# Redesigning a minibinder for a cupin domain-containing protein

The surface this binder covers, on a cupin domain-containing protein, is a patch of strands bordered by loops, with hydrophobic side chains in the middle and charged ones around the edge. The 75-residue minibinder meets it mainly with its first and third helices.

Target sequence: MQIISGRSGAPSITATGTFTGQVFQDPVLGGRDDVKINTVIFTPCSRTYWHHHENGQLLQVFRGKGFVCGADGVPRVIAEGDTVWIEPGERHWHGGTAETLLGHTAITLGGTEWLEEVSEEEHAEAARVNGLAGDTAVSSPASSPAGA

Starting binder: SKKYAKLVRRFQKAAMEYLKENNILPSDLNKEEAKKIFEKVLKKSGFSKEEIKLLYKYLMQQFLETVEILHRRRR

Here is the predicted structure of the unmutated complex.
């Protein structure tokens, strides 16, 4: 049995290499081959690359709103209080919306394989499919760009 | 939203560069300090008047909330 303090005192790590935009991570459980636990904060527009996990992944959203997109290619909104189960070998991505941060815990089972970057077009499409594309255009007509 | 997303990405890059150059960890900031940094980055990083209005209107609160989350986990 291992108890890990929720008040680590250590600063968050900036995630690089397989993330787009500014993403912060707090390691919770590591040094194992079977399970890894991180707390992850996606700033607006930031997101993972496409990736998959050998034995699946659990996400628990504790703050904000974002997208998750799995193997069916249909991006979906996730928000505070939601839990996401991602199947073993299922390619997926997740991140914040253009307007909101997303904070979740990630429980990753087995190894991770990182794939291609999620383009700006794919991220904008996630907003459109979920009815979010018009928010910035409606709220400030003089300064808002057209939706994607 | 593509134009706004690119603007957010420019701001985030400028903000992280500012923090790194000044040896500031985001987790060490309180909301008041984070607001001052947000405003300083807007002034120093070549944003237009219209871009500043958009970032202040839509991004300020998300920036402060991010810092708050990181600060609480530090403590």
């Amino acid at each position: 049995m291992q108890i890990i303090s929720g008040r680590s005192g250590a600063p968050s790590i900036t995630a690089t290499g397989t993330f787009t935009g500014q993403v912060f991570q707090d390691p919770v459980l590591g040094g194992r081959d079977d399970v890894k636990i991180n707390t992850v904060i996606f700033t607006p527009c930031s997101r993972t690359y496409w990736h998959h996990h050998e034995n699946g992944q659990l996400l628990q959203v504790f703050r904000g709103k974002g997208f998750v997109c799995g193997a069916d290619g249909v991006p979906r909104v996730i928000a505070e209080g939601d839990t996401v189960w991602i199947e073993p070998g299922e390619r997926h991505w997740h991140g914040g919306t253009a307007e909101t941060l997303l904070g979740h815990t990630a429980i990753t089972l087995g190894g991770t394989e990182w794939l291609e970057e999620v383009s700006e077009e794919e991220h904008a499409e996630a907003a459109r499919v979920n009815g979010l594309a018009g928010d910035t255009a409606v709220s400030s007509p003089a300064s808002s760009p057209a939706g994607a | 939203s593509k134009k706004y997303a690119k603007l957010v990405r420019r701001f985030q890059k400028a903000a992280m560069e500012y923090l790194k150059e000044n040896n500031i960890l985001p987790s060490d900031l309180n909301k008041e300090e984070a607001k001052k940094i947000f405003e300083k980055v807007l002034k120093k990083s070549g944003f237009s008047k219209e871009e500043i209005k958009l970032l202040y209107k839509y991004l300020m609160q998300q920036f402060l909330e991010t810092v708050e989350i990181l600060h609480r986990r530090r403590r």

All structures and outcomes here are computed, and none has been checked by experiment. Each mutant is made from, and compared with, the best binder so far, called the working design. Mutated residues always belong to the binder.

## Asparagine in place of Gln12

Problem: In helix 1, Gln12 touches target Gln22 and hydrogen-bonds to Thr43 and the Pro44 backbone. What does a shorter amide do?

Solution: Predicted affinity is essentially unchanged, and the working design stays. Asn12 keeps only the backbone bond, suggesting that the other two contacts are dispensable.

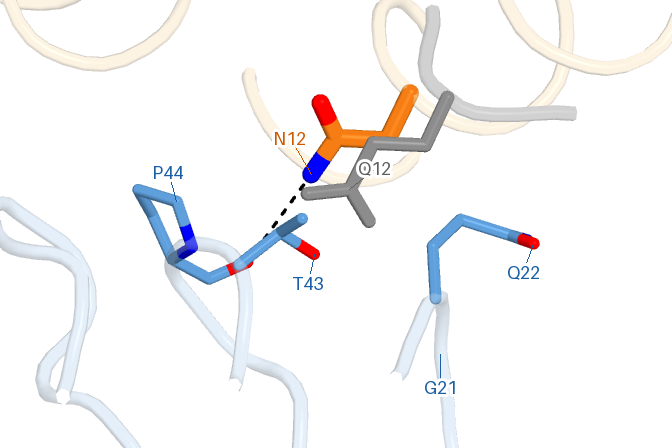
Asparagine (orange, new) in place of Gln12 (gray, old), with target Gln22, Thr43 and Pro44 (blue). Here and below, any dashes link polar atoms that lie close in one sampled model; the text counts only contacts that most of the models share.

## Tyrosine in place of Arg73

Problem: Arg73, in helix 3, forms a salt bridge with target Asp26 and a hydrogen bond with Thr39. Can a neutral ring stand in?

Solution: The prediction hardly moves, so arginine remains. Tyr73 only grazes target Asp26 and a nearby loop, and the contacts do not explain why this costs so little.

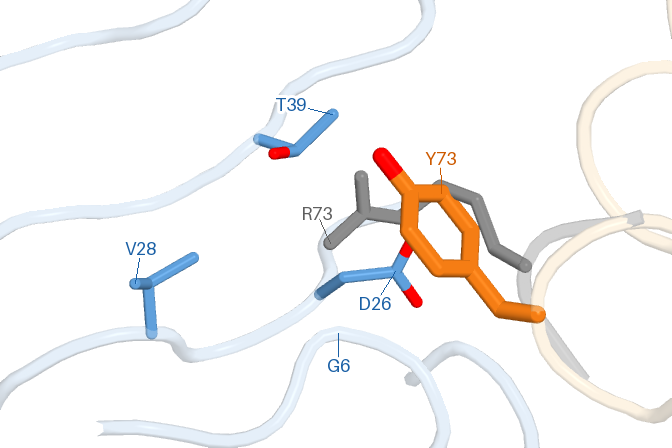
Tyrosine in place of Arg73, with target Asp26 and Thr39.

## Valine in place of Leu25, tryptophan in place of Arg74

Problem: Leu25, in a loop, and Arg74, ending helix 3, both touch target Pro11, and Arg74 also bonds to the target's Gly9 backbone. What if one shrinks and the other grows?

Solution: The result is a predicted loss. Trp74 gains loop contacts and a hydrogen bond to target Ser12, but Val25 disengages and binder Met16 leaves target Phe24. These losses may outweigh the new packing.

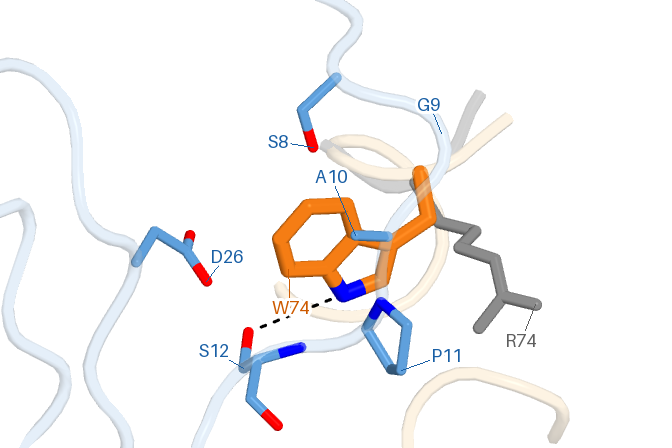
Tryptophan in place of Arg74, with target Gly9, Pro11 and Ser12.

## Tryptophan in place of Lys2, alanine of Glu65, arginine of Leu70, glutamate of Arg73

Problem: Lys2, Glu65 and Arg73 form salt bridges with target Glu121, Arg63 and Asp26 respectively, while Leu70 rests on target Phe24. How does this rearrangement of charge fare?

Solution: Predicted affinity decreases sharply, and the mutant cannot be placed reliably on the target. Removing the charge pairs and putting an acid near target Asp26 may both contribute.

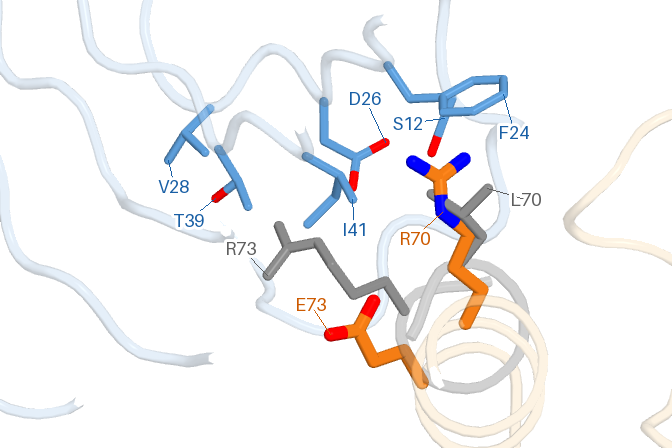
Arginine in place of Leu70 and glutamate in place of Arg73, overlaid on the earlier pose near target Phe24 and Asp26.

## Valine in place of Thr66

Problem: Thr66, in helix 3, lies against target Phe24. What happens when its hydroxyl becomes a methyl group?

Solution: Predicted affinity increases, and this mutant becomes the working design. Val66 contacts target Phe24, Ile41, Thr43 and Leu101. A nonpolar side chain of nearly the same shape probably suits this largely hydrophobic patch, where burying a hydroxyl would be costly.

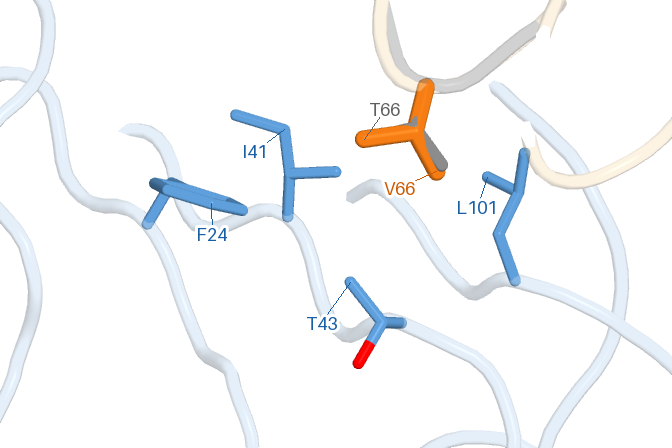
Valine in place of Thr66, with target Phe24, Ile41, Thr43 and Leu101.

## Tryptophan in place of Leu59, glutamate of Ile69, threonine of Arg73, glutamine of Arg75

Problem: Leu59 touches target Pro44, and Ile69 touches target Ile41, Arg63 and Leu101. Arg73 pairs with target Asp26, while the terminal Arg75 is nearly free. What follows from changing them all?

Solution: A large predicted loss follows. Glu69 forms a salt bridge with target Arg63 but leaves Leu101, Thr73 cannot keep the Asp26 bridge, and Val66 loses target Ile41. New charge pairing apparently cannot make up for the disrupted contacts.

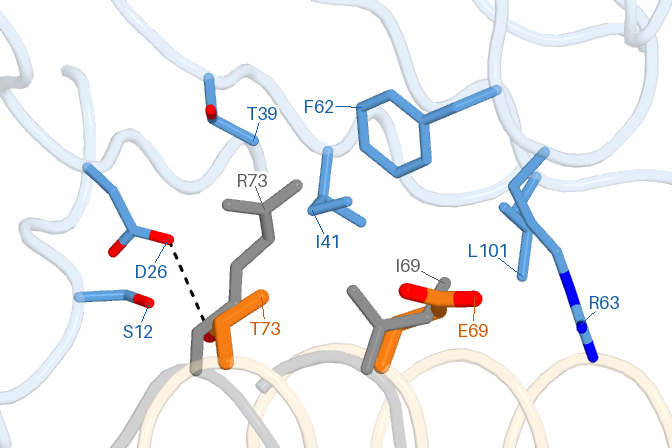
Threonine in place of Arg73 and glutamate in place of Ile69, with target Asp26, Ile41 and Arg63.

## Glutamate in place of Gln12, proline of Tyr58, tyrosine of Leu70, glutamine of Arg72

Problem: Gln12 bonds to target Thr43 and Pro44. In helix 3, Tyr58 touches target Val138, Leu70 touches target Phe24, and Arg72 sits near the like-charged target Arg63. What is the net effect?

Solution: Predicted affinity falls steeply, with no dependable binding pose. Proline may distort the helix, masking any relief of charge repulsion, though its effect is not isolated.

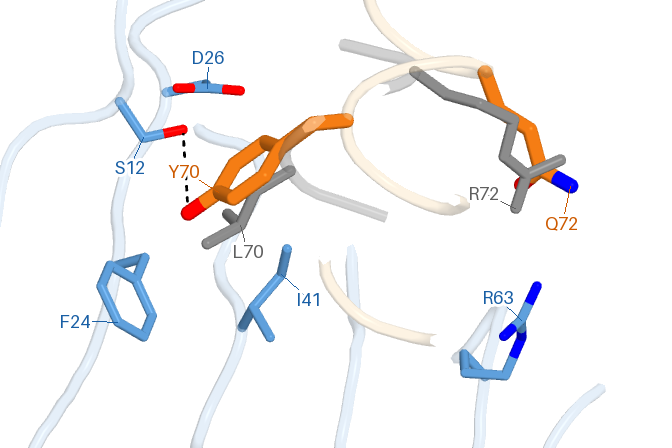
Tyrosine in place of Leu70 and glutamine in place of Arg72, with target Phe24 and Arg63.

## Lysine in place of Arg74

Problem: Arg74 hydrogen-bonds to target Gly9 and lies against Ala10 and Pro11. Does the kind of positive side chain matter?

Solution: The mutation is neutral in the prediction and is not kept. Lys74 retains just the backbone-to-backbone bond with target Gly9, so the arginine side chain seems to add little.

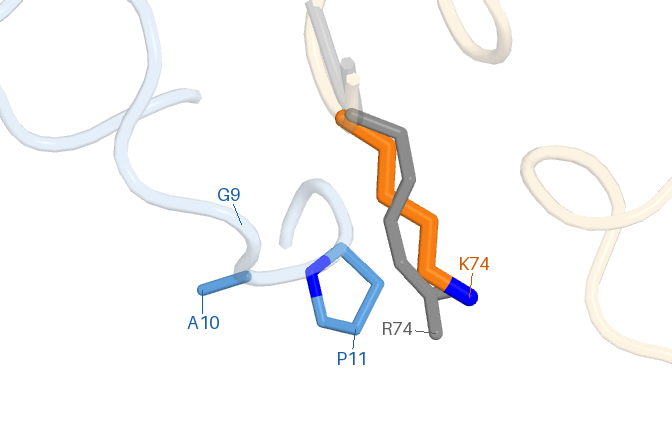
Lysine in place of Arg74, with target Gly9, Ala10 and Pro11.

## Valine in place of Tyr4, isoleucine in place of Leu25

Problem: Tyr4, in helix 1, covers target Ala98 and Glu99, and Leu25 meets target Pro11. How do two beta-branched replacements fare?

Solution: The predicted loss is large. Val4 no longer reaches target Ala98, and Ile25 only brushes target Pro11. Thinner packing at either site could be responsible.

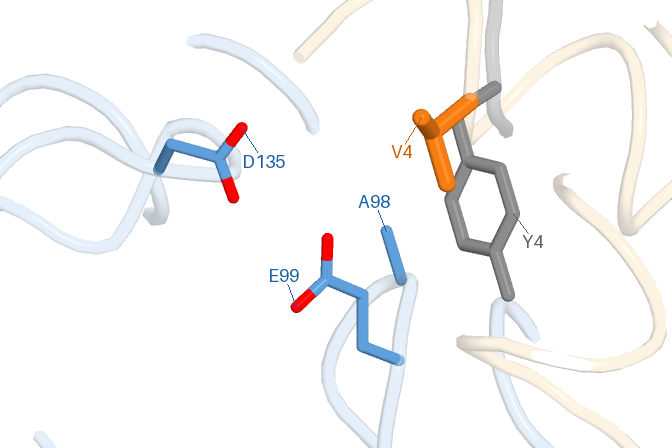
Valine in place of Tyr4, with target Ala98 and Glu99.

## Arginine in place of Gln12, proline in place of Val66

Problem: Gln12 bonds to target Thr43 and Pro44, while Val66 sits among target Phe24, Ile41, Thr43 and Leu101. What do a long cation and a rigid ring bring?

Solution: They bring a steep decrease in predicted affinity, and no reliable pose emerges. Proline, lacking a backbone NH, may disrupt helix 3, and arginine may crowd its site.

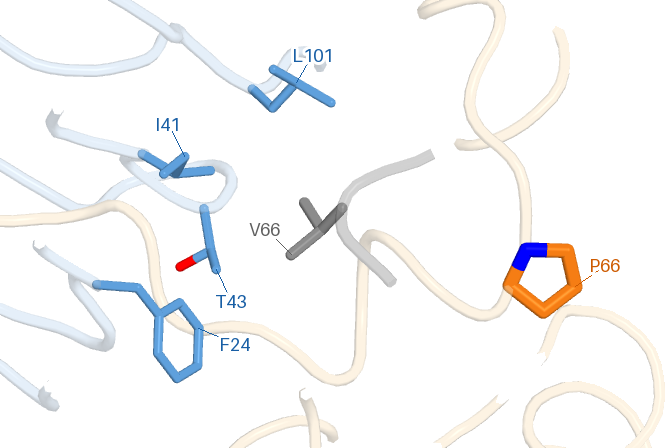
Proline in place of Val66, overlaid on the earlier pose near target Phe24, Ile41 and Leu101.

## Methionine in place of Gln12, asparagine of Tyr58, phenylalanine of Val66, lysine of Leu70

Problem: Gln12 bonds to target Thr43 and Pro44, Tyr58 touches target Val138, and Val66 and Leu70 share target Phe24. How does the interface respond?

Solution: Predicted affinity decreases greatly. Lys70 pairs with target Asp26 but leaves Phe24, Met12 makes no hydrogen bonds, and Phe66 loses target Thr43 and Leu101. The ring may be too bulky, although any of these mutations could contribute.

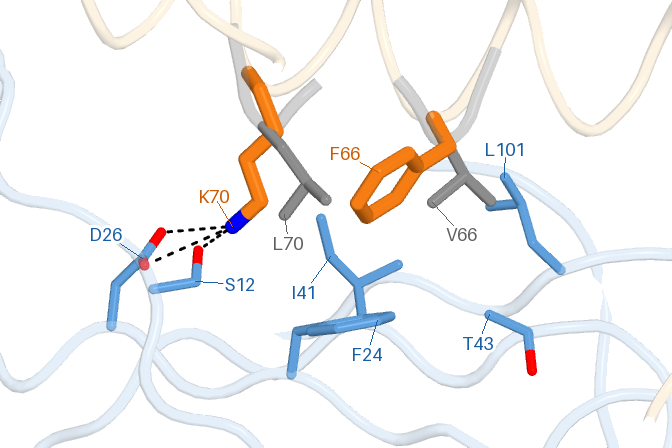
Phenylalanine in place of Val66 and lysine in place of Leu70, with target Phe24, Asp26 and Ile41.

## Asparagine in place of Ser1, leucine of Lys2, tyrosine of Gln62, tryptophan of Arg75

Problem: Ser1 touches target Asp135, Lys2 pairs with target Glu121, and Arg75 grazes target Arg7. Gln62, in helix 3, contacts target Pro44, Glu99 and Thr100 and bonds to the Leu101 backbone. Which way does the prediction go?

Solution: It shows a loss. Tyr62 still lies against the target loop but lacks the backbone bond, and Leu2 cannot form the salt bridge. Those polar links may matter more than the contacts gained elsewhere.

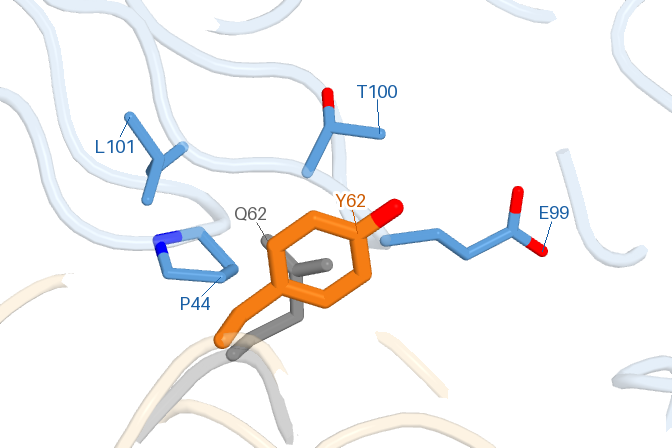
Tyrosine in place of Gln62, with target Pro44, Glu99, Thr100 and Leu101.

## Asparagine in place of Gln12, alanine in place of Arg74

Problem: Gln12 bonds to target Thr43 and Pro44, and Arg74 lies along target Gly9 to Pro11. What comes of shortening both?

Solution: The pair gives a predicted gain and joins the working design. Asn12 keeps the Pro44 backbone bond, Ala74 only skims the loop, and binder Tyr4 picks up target Thr136. Asparagine alone is neutral in the starting binder, hinting at a role for alanine or the combination, but the contacts offer no clear explanation.

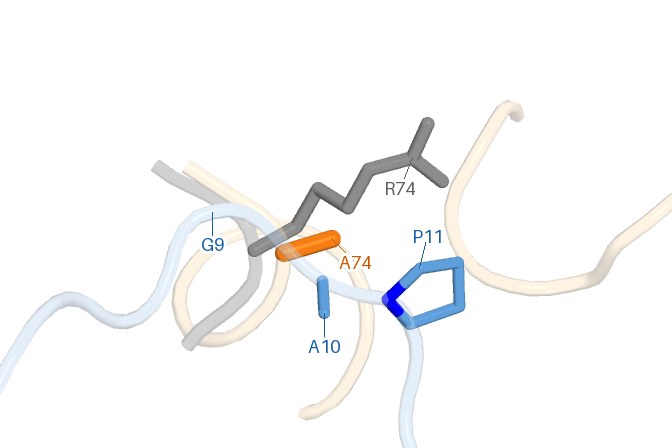
Alanine in place of Arg74, with target Gly9, Ala10 and Pro11.

## Threonine in place of Met16, methionine of Glu50, glutamate of Ile69, histidine of Arg73

Problem: Met16, in helix 1, touches target Gln22 and Phe24, and Glu50 has no lasting contact. Ile69 meets target Ile41, Arg63 and Leu101, and Arg73 pairs with target Asp26. How does this set compare?

Solution: It suffers a large predicted loss. Thr16 and His73 make hydrogen bonds and Glu69 pairs with target Arg63, but the Asp26 salt bridge goes and packing on target Phe24 and Leu101 thins. Polar groups probably cover these hydrophobic residues poorly.

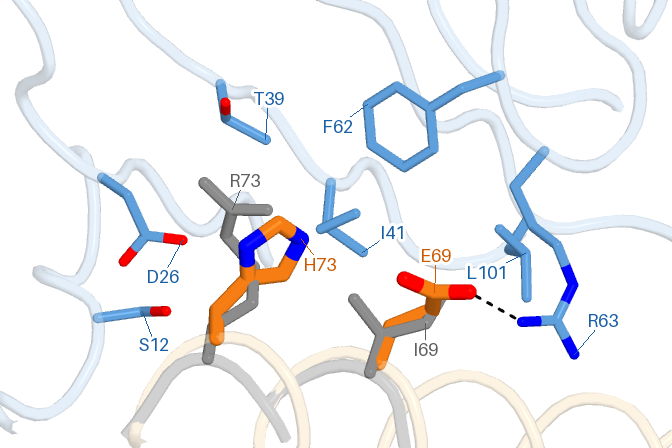
Histidine in place of Arg73 and glutamate in place of Ile69, with target Asp26, Arg63 and Leu101.

## Arginine in place of Lys6, glutamine in place of Arg75

Problem: Lys6, in helix 1, has no stable target contact, and Arg75 brushes target Arg7 and Gly9. Do these mutations register?

Solution: Predicted affinity holds level, and neither is adopted. The new side chains engage the target as little as the old, which likely explains the tie.

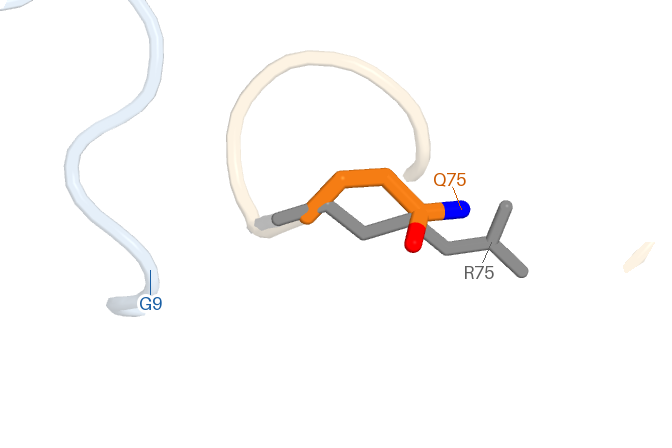
Glutamine in place of Arg75, with target Gly9.

## Methionine in place of Arg9, tyrosine of Leu19, glutamine of Leu25 and Arg75

Problem: In helix 1, Arg9 touches target Cys45 and pairs with Glu120, while Leu19 has no lasting contact. Leu25 meets target Pro11, and Arg75 is nearly free. What does this combination do?

Solution: Predicted affinity increases, and all four mutations are carried forward. Met9 settles against target Gly21 and Cys45, Gln25 keeps target Pro11, and Tyr19 and Gln75 make only glancing contact. Methionine's packing may compensate for the lost salt bridge, but no single mutation can be credited.

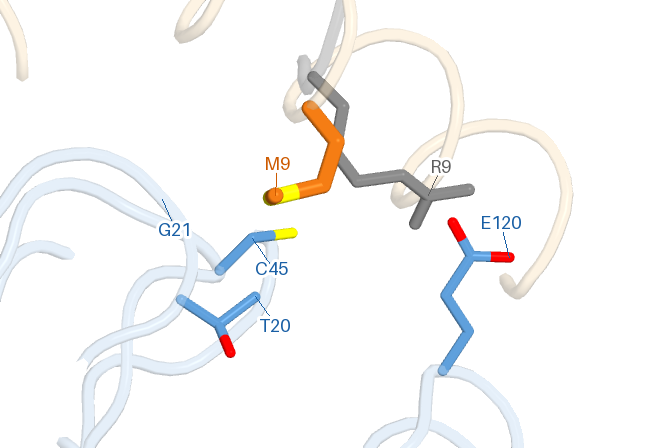
Methionine in place of Arg9, with target Gly21, Cys45 and Glu120.

## Glutamine in place of Glu33, serine in place of Lys43

Problem: Both residues lie in helix 2, without persistent target contacts. Does removing their charges matter?

Solution: There is no appreciable predicted change, probably because neither replacement engages the target. The working design stays.

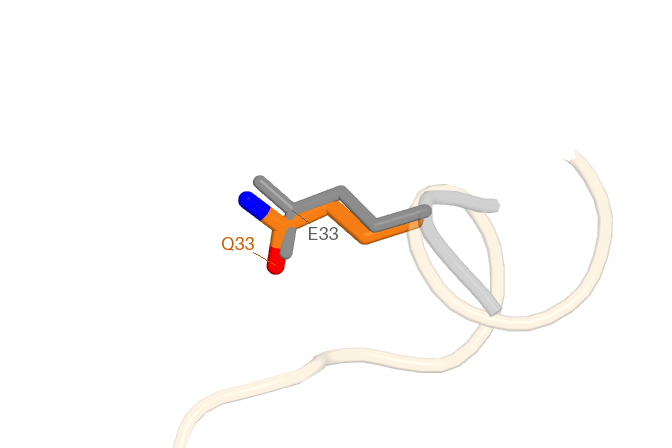
Glutamine in place of Glu33, with no target residue close enough to draw.

## What the target wants from a binder

The best design has methionine in place of Arg9, asparagine of Gln12, tyrosine of Leu19, glutamine of Leu25 and Arg75, valine of Thr66 and alanine of Arg74. Together they give a large predicted gain over the start.

Final binder: SKKYAKLVMRFNKAAMEYYKENNIQPSDLNKEEAKKIFEKVLKKSGFSKEEIKLLYKYLMQQFLEVVEILHRRAQ

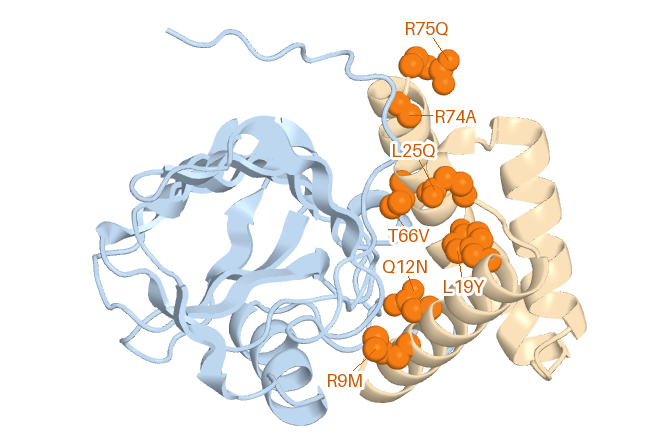
The final complex, with the target pale blue, the binder pale orange and the mutated side chains as orange spheres.

The predictions favor a compact hydrophobic face on helix 3, with Val66, Ile69 and Leu70 together covering target Phe24, Ile41 and Leu101. Valine at 66 is the only gain traced to a single mutation. Around this core, they favor amides at binder positions 12 and 62 that bond to the target backbone, an aromatic residue at 4, and a side chain at 25 that reaches target Pro11, as leucine and glutamine do. These preferences rest mostly on combined mutations.

The edges allow more freedom: the binder accepts methionine at 9, tyrosine at 73, alanine at 74 and glutamine at 75. The predictions disfavor mutants with proline in helix 3, charge at 69 or 70, a bulky ring at 66 or beta branching at 25, and new salt bridges do not rescue those that give up core packing.